The target, a Lar family protein: MAEELKPCPFCGCSMRLVSNHDWHRIVGDHSAECVFLDSETMMVPGIEDQREIAIADWNARAVPAGHVVISEGLLRRVCAEPPATCCMDDEMTWRRDLDSALLELRALLSEQEGGKP

The starting design, a 74-residue minibinder: SNYINMSLAEVVKMLVDLVVRQPNLSEDQRDMFLDLAASVFVNNGLSDEMLDYHRKRMSKKDFKRFLRFIRAHQ

Predicted complex (target, then binder):
Amino acid sequence: MAEELKPCPFCGCSMRLVSNHDWHRIVGDHSAECVFLDSETMMVPGIEDQREIAIADWNARAVPAGHVVISEGLLRRVCAEPPATCCMDDEMTWRRDLDSALLELRALLSEQEGGKP
Amino acid sequence: SNYINMSLAEVVKMLVDLVVRQPNLSEDQRDMFLDLAASVFVNNGLSDEMLDYHRKRMSKKDFKRFLRFIRAHQ
Repeated sequence: MAEELKPCPFCGCSMRLVSNHDWHRIVGDHSAECVFLDSETMMVPGIEDQREIAIADWNARAVPAGHVVISEGLLRRVCAEPPATCCMDDEMTWRRDLDSALLELRALLSEQEGGKP
Repeated sequence: SNYINMSLAEVVKMLVDLVVRQPNLSEDQRDMFLDLAASVFVNNGLSDEMLDYHRKRMSKKDFKRFLRFIRAHQ
């Protein structure tokens, strides 16, 4: 498969192209808090040459080079302070949640870099 | 929830800040933060001025570790 649609620059969801003889539709399951409220994010006429134009137009909205879009929720999880108490259960929960958040952040950053090791 | 557009320099700063401000991190978690920060730093050509900024904010031990990860990604 050639170059596919870039993820949504606001919520990071995967985007896909859905086509019929009337329309090429760029569709994403945006988060409830995204700027785009509808799953049908962009539509162009179903004319044969418009497919590549729609893909290019969507990808031109990608986050500027040297930037990344991160959800506020992910940032809060990454930046979560350790619990004030020395309770082992609270510390273990915090460490597990932090490890999970860091894995999500690493994956996000790898997508922006095109998957470089 | 909302989304935040961050420069990659700001991402590196955030990861380093977490190491500096959280003394109770395990050595593995420190490594995860610093390895990720170093990867972003190298892959995006961040400047020597930014490296010096972090040197002034980090302990000597943490900065030597950061440099080791940077060299590993080059």

The site had two parts. One was an exposed strand of the target, H67 to S71, which paired through backbone hydrogen bonds with a short strand near the binder's N terminus. The other was a largely hydrophobic helical surface. There, binder helix 1 lay against target L75, V78 and C79, while the following loop and helix 2 covered target W94, L98, L102, L105 and L109, with the charged R95, D99 and R106 alongside. All structures and changes in binding described here came from computation, and none was measured.

## Variant 1: L8A

Binder L8, at the start of helix 1, made a backbone hydrogen bond with target G66 and rested against G66 and V68. Trimming it to alanine had a neutral predicted effect. A8 kept the hydrogen bond and lost the packing. Elsewhere, binder Q29 traded contact with target R95 for a hydrogen bond to D99, and binder F33 reached target V78, which may have offset the loss. The starting design remained the parent sequence.

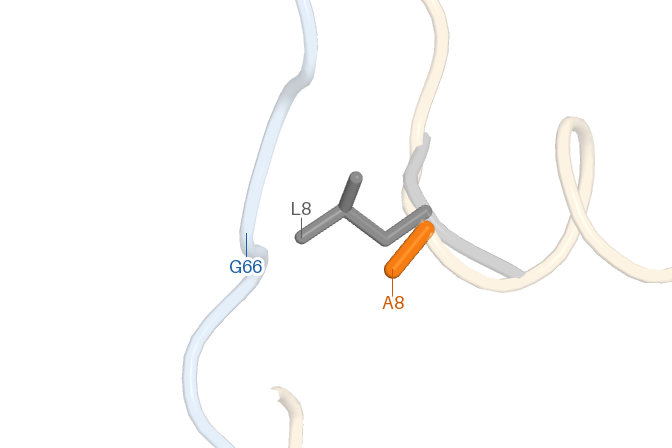
L8A beside target G66, with the old side chain in gray, the new one in orange and the target in blue. In every panel, a dashed line is a polar contact in that particular model; a bond that most other predictions lack is treated as absent in the text.

## Variant 2: N5E

N5, in the binder strand, lay against target H67. With glutamate there, the variant was level with the parent sequence by the score. E5 made the same contact, so the added charge apparently found no useful partner.

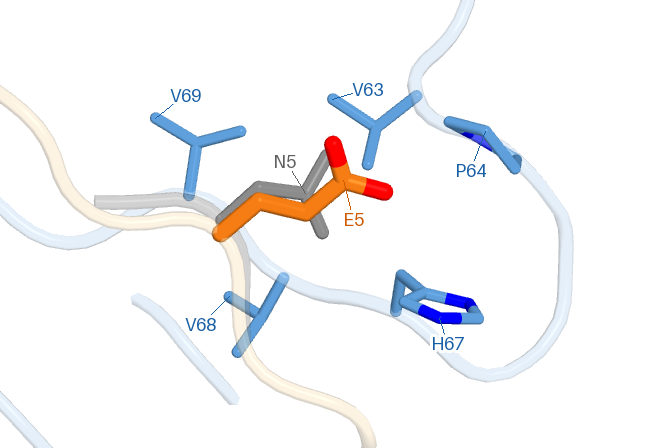
N5E with target H67, V68 and V69.

## Variant 3: L15F

Phenylalanine replaced binder L15, a helix 1 residue that only grazed target L105. The predicted effect was negative. The ring did settle against L105, but binder L36 lost its own contact with that residue, and binder L18 came away from target V78. The extra bulk probably crowded neighbours that already fitted.

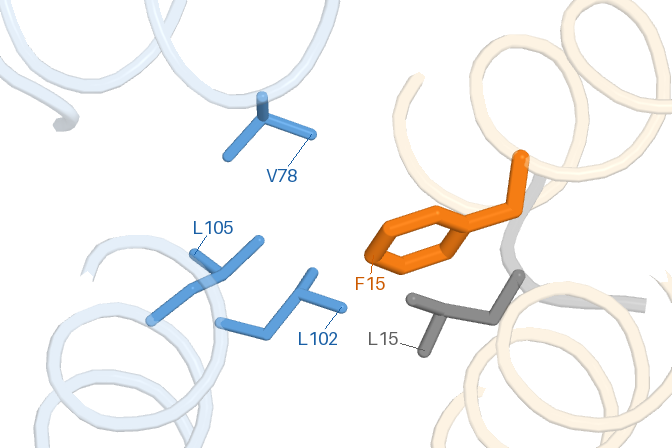
L15F with target V78, L102 and L105.

## Variant 4: L8V

This edit put a shorter, branched side chain in place of binder L8, which touched target G66 and V68. By the score, little changed. V8 retained both the backbone bond and the packing at G66 but no longer reached V68, suggesting that this contact was dispensable.

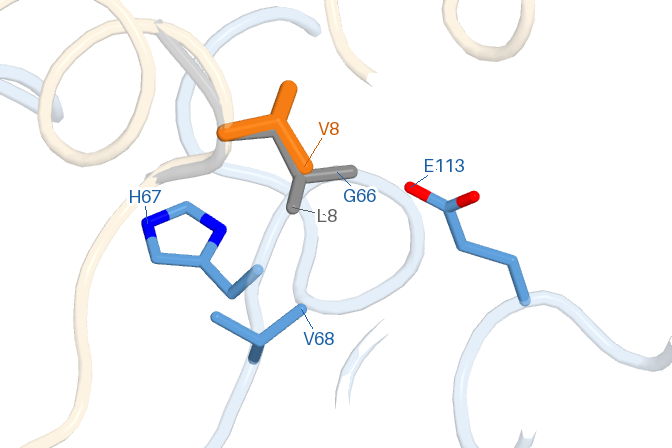
L8V near target G66, H67 and V68.

## Variant 5: S7Y

S7, at the end of the binder strand next to target H67, became tyrosine. The variant was inferior by the score. Y7 still touched H67, but the binder shifted: its I4 moved from target L75 to E72, its Q29 left target R95, and its V40 met target L109. Accommodating so large a ring may have forced a less favorable placement.

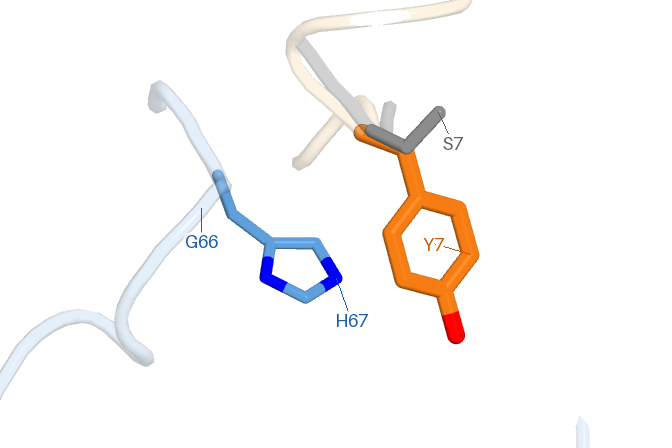
S7Y beside target G66 and H67.

## Variant 6: M6Q

Binder M6 paired its backbone with target V68 and laid its side chain against target L75, linking the two parts of the site. Changing it to glutamine had a strongly negative predicted effect. The binder could no longer be placed reliably, so there were no new contacts to interpret. Glutamine is about as long as methionine, and the likely trouble was burying a polar amide among hydrophobic side chains.

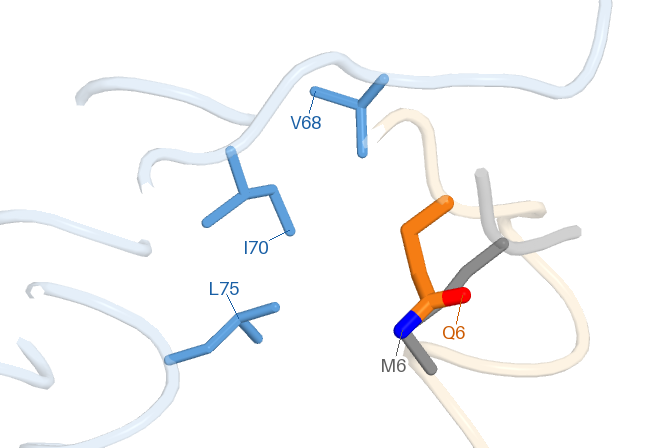
M6Q with target V68, I70 and L75.

## Variant 7: D35Q

On binder helix 2, D35 formed a salt bridge with target R106. Substituting glutamine left the predicted binding essentially unchanged. Q35 made no lasting contact with the target, so the salt bridge had probably contributed little, as is common for ion pairs exposed to water.

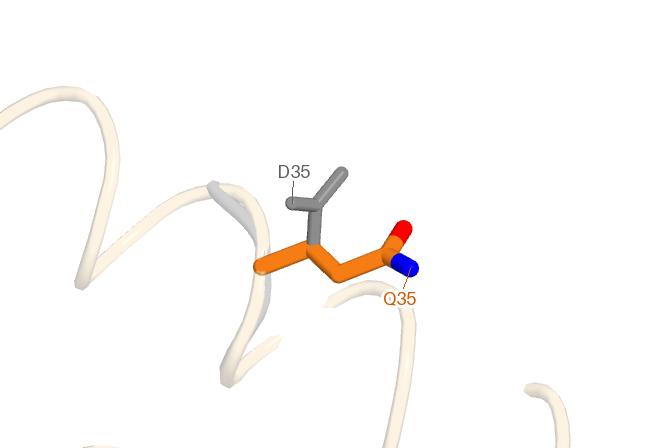
D35Q, with no target residue close enough to be drawn.

## Variant 8: N24Q

N24, in the loop between binder helices 1 and 2, had no consistent contact with the target. Lengthening it by one methylene to glutamine gave a positive predicted effect. Q24 lay against target P82, and its backbone formed a hydrogen bond to target R95. The extra reach plausibly let the loop settle onto this edge of the site. N24Q was carried forward in the parent sequence.

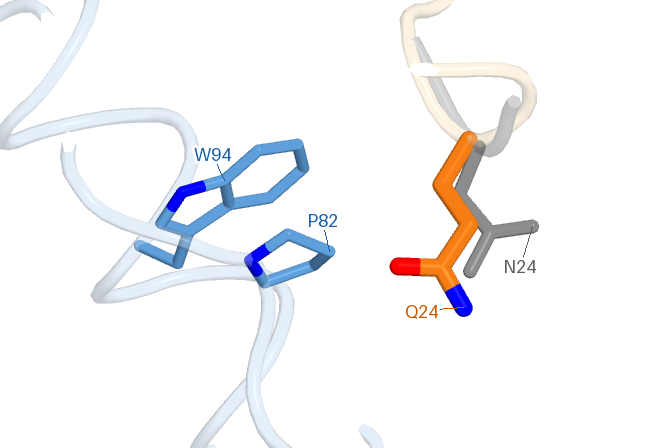
N24Q with target P82 and W94.

## Variant 9: L18Q

Glutamine next replaced binder L18, which contacted target V78 and C79 from helix 1. This variant was superior by the score. Q18 held on to C79 and gave up V78, which binder F33 now touched. One reading is that the unbranched glutamine left room for the aromatic ring to fit the hydrophobic surface better. The parent sequence now carried L18Q and N24Q.

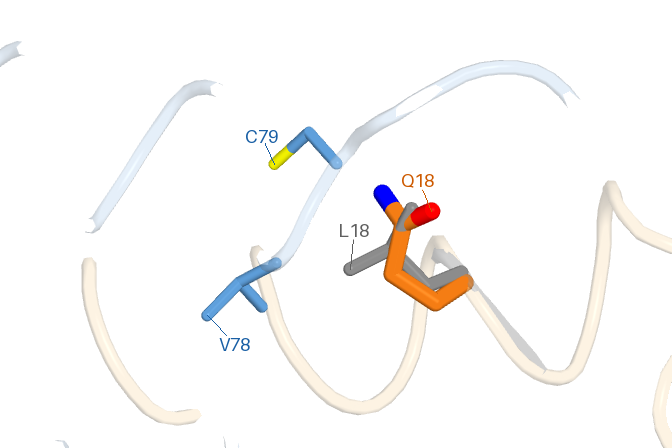
L18Q beside target V78 and C79.

## Variant 10: I4G

In the parent sequence, binder I4 paired its backbone with target I70 and touched target E72 and L75. Reducing it to glycine had a negative predicted effect. The backbone bond survived, but both packing contacts disappeared. Lost hydrophobic burial probably explained the result, perhaps together with glycine's tendency to loosen a strand.

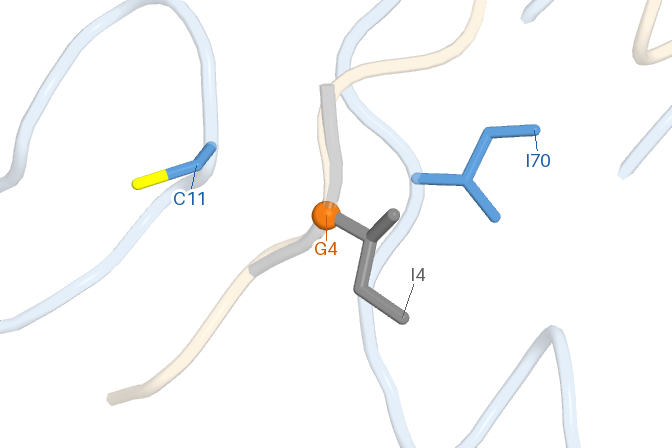
I4G with target C11 and I70.

## Variant 11: K13F

Binder K13, on helix 1, did not engage the target. A phenylalanine in its place was neither superior nor inferior by the score. F13 found no partner either, so the added hydrophobic surface apparently went unused.

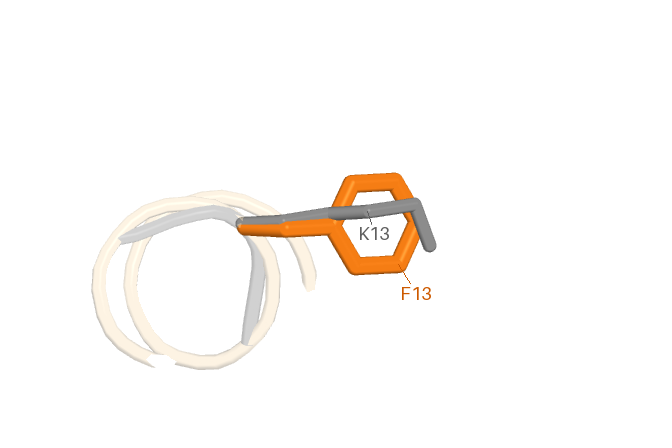
K13F, with no target residue near enough to show.

## Variant 12: A9V

A9, early in binder helix 1, just brushed target F10. The predicted effect of enlarging it to valine was neutral. Despite its size, V9 formed no persistent contact, and the light touch on F10 seemed to have mattered little.

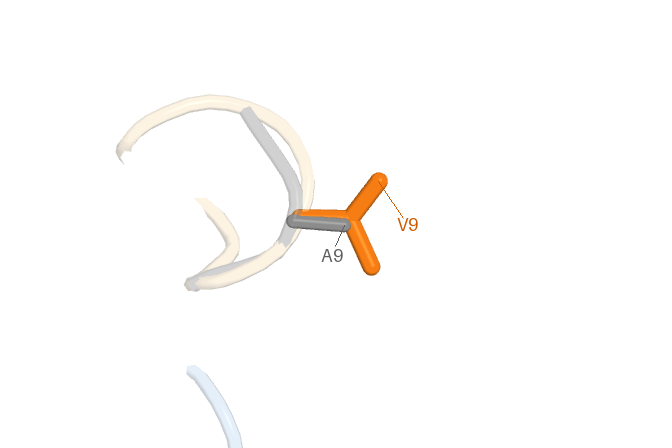
L9 position edit A9V on the binder, with no target residue within drawing distance.

## Variant 13: L25V

Binder L25 reached from the loop to the indole ring of target W94. Shortening it to valine made the variant inferior by the score. V25 scarcely met W94, and two other contacts vanished: one that binder Q24 by then made with W94, and that of binder F33 with target V78. Leucine's length probably helped to seat both the loop and the adjoining helix.

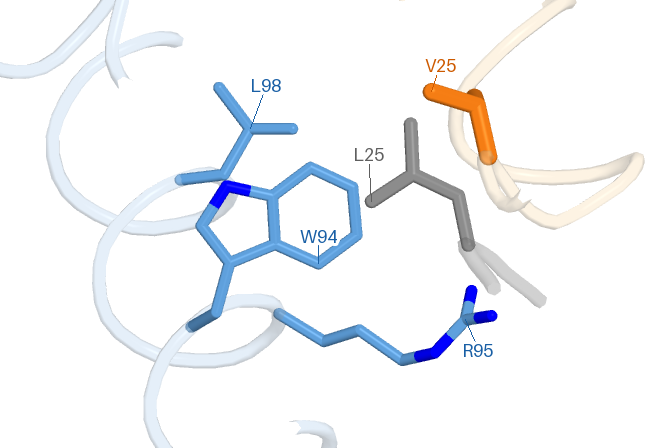
L25V with target W94, R95 and L98.

## Variant 14: N43P

N43, at the end of binder helix 2, made a hydrogen bond to target E113. Proline there had no appreciable predicted effect. The bond was lost and nothing replaced it, suggesting that it was peripheral. Proline usually disrupts a helix, but may have been tolerated because this one was already ending.

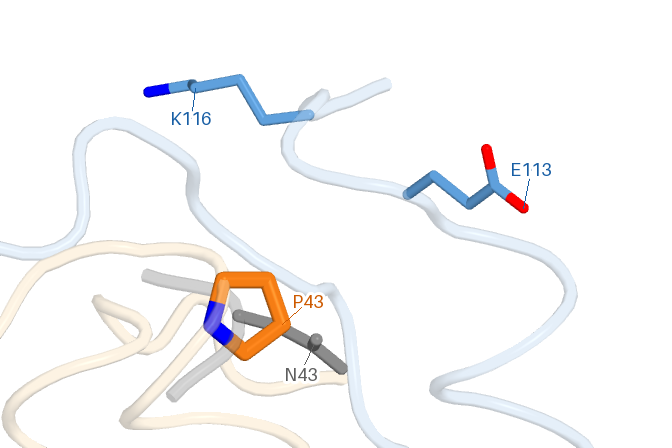
N43P near target E113 and K116.

## Variant 15: I4V

This edit removed one carbon from binder I4, the strand residue paired with target I70 and touching E72 and L75. The variant matched the parent sequence by the score. V4 kept the backbone bond and the L75 contact, losing only E72. Set beside the glycine result, this suggested that a branched, hydrophobic side chain suited to a strand was sufficient here.

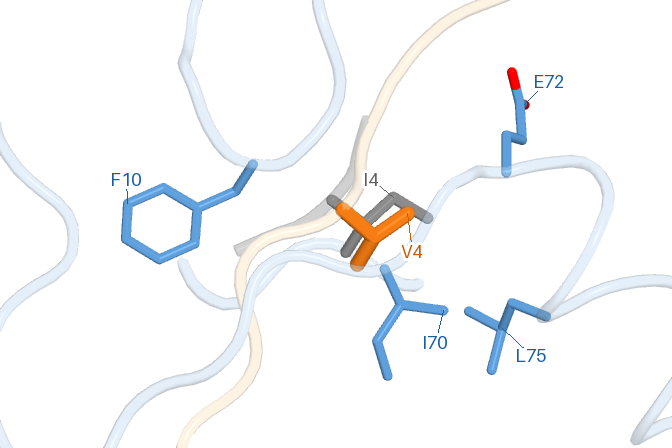
I4V with target I70, E72 and L75.

## Variant 16: Y3L

Binder Y3 lay across V69 and S71 of the target strand. Exchanging it for leucine was neutral in its predicted effect. L3 covered the same two residues, so neither the aromatic ring nor the hydroxyl appeared necessary.

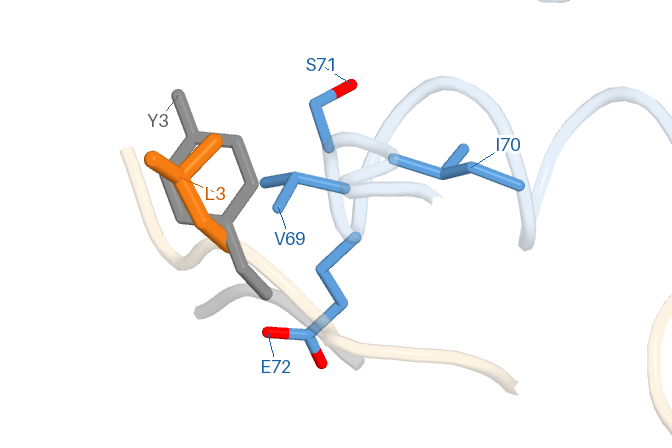
Y3L along target V69, I70, S71 and E72.

## Variant 17: S7H

Histidine took the place of binder S7, next to target H67. The score put this variant on a par with the parent sequence. H7 maintained that contact, while binder Y3 gained packing against target F10 and V35 and a hydrogen bond to the backbone of target E33. The contacts did not explain why these additions brought no benefit. Histidine may have been easier to accommodate than the larger tyrosine, although the two were tried in different parent sequences.

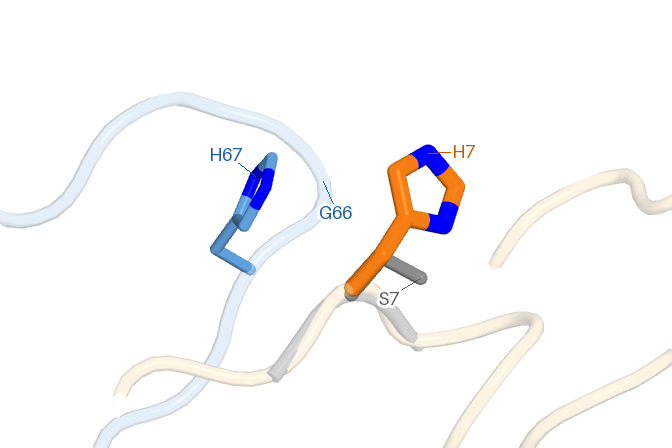
S7H beside target G66 and H67.

## Variant 18: L8A

Binder L8, still bonded to target G66 and touching G66 and V68, was again cut back to alanine, now alongside L18Q and N24Q. The predicted effect was positive, and the edit was kept. As before, A8 retained only the backbone bond. This time binder V11 took over the contact with target V68, and binder V40 replaced binder L36 against target L109. Since alanine and valine had both been neutral in the starting design, a smaller side chain was not enough in itself. The benefit probably depended on a repacking that the two glutamine edits, singly or together, had allowed.

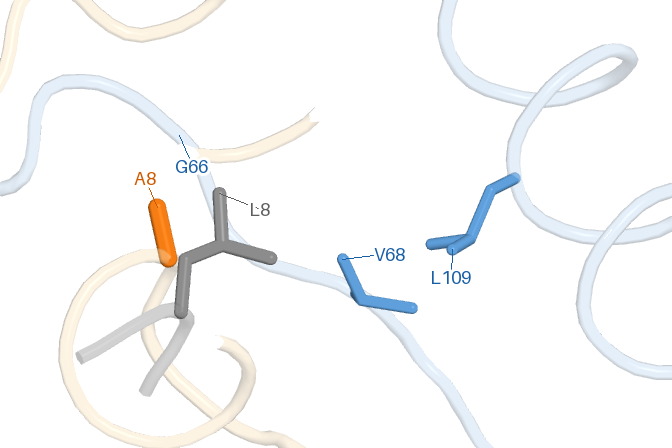
L8A with target G66, V68 and L109.

## What the target wants from a binder

The best design combined L8A, L18Q and N24Q. It was far superior to the start by the score, and its interface was modelled with confidence.

Its sequence: SNYINMSAAEVVKMLVDQVVRQPQLSEDQRDMFLDLAASVFVNNGLSDEMLDYHRKRMSKKDFKRFLRFIRAHQ

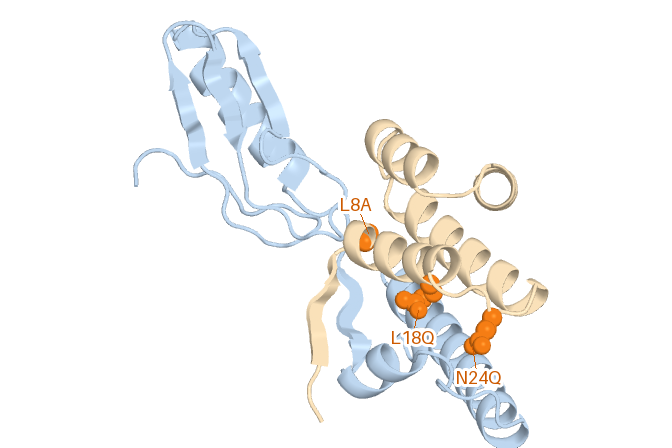
The whole final complex, with the target in pale blue, the binder in pale orange and the side chains that differ from the start as orange spheres.

At the target's exposed strand, the predictions favored backbone pairing of binder positions 2, 4, 6 and 8 with target E72, I70, V68 and G66, supported by hydrophobic side chains. Methionine at binder position 6, against target L75, appeared especially important, and position 4 accepted isoleucine or valine. Alanine was preferred at position 8 once both glutamines were present, with binder V11 covering target V68.

On the helical surface, they favored leucine at binder position 25 against target W94, glutamine at 24 reaching target P82 and W94, and glutamine at 18 beside target C79. Binder M14, M32, F33, L36 and V40 covered the remaining hydrophobic surface, and binder Q29 made hydrogen bonds to target R95 and D99, though none of these was edited directly.

The changes tried at binder positions 3, 5, 9, 13, 35 and 43 made little predicted difference, even when they removed a salt bridge or hydrogen bond. What the predictions argued against was a polar amide at position 6, glycine at 4, a shorter side chain at 25, and the bulk of tyrosine at 7 or phenylalanine at 15.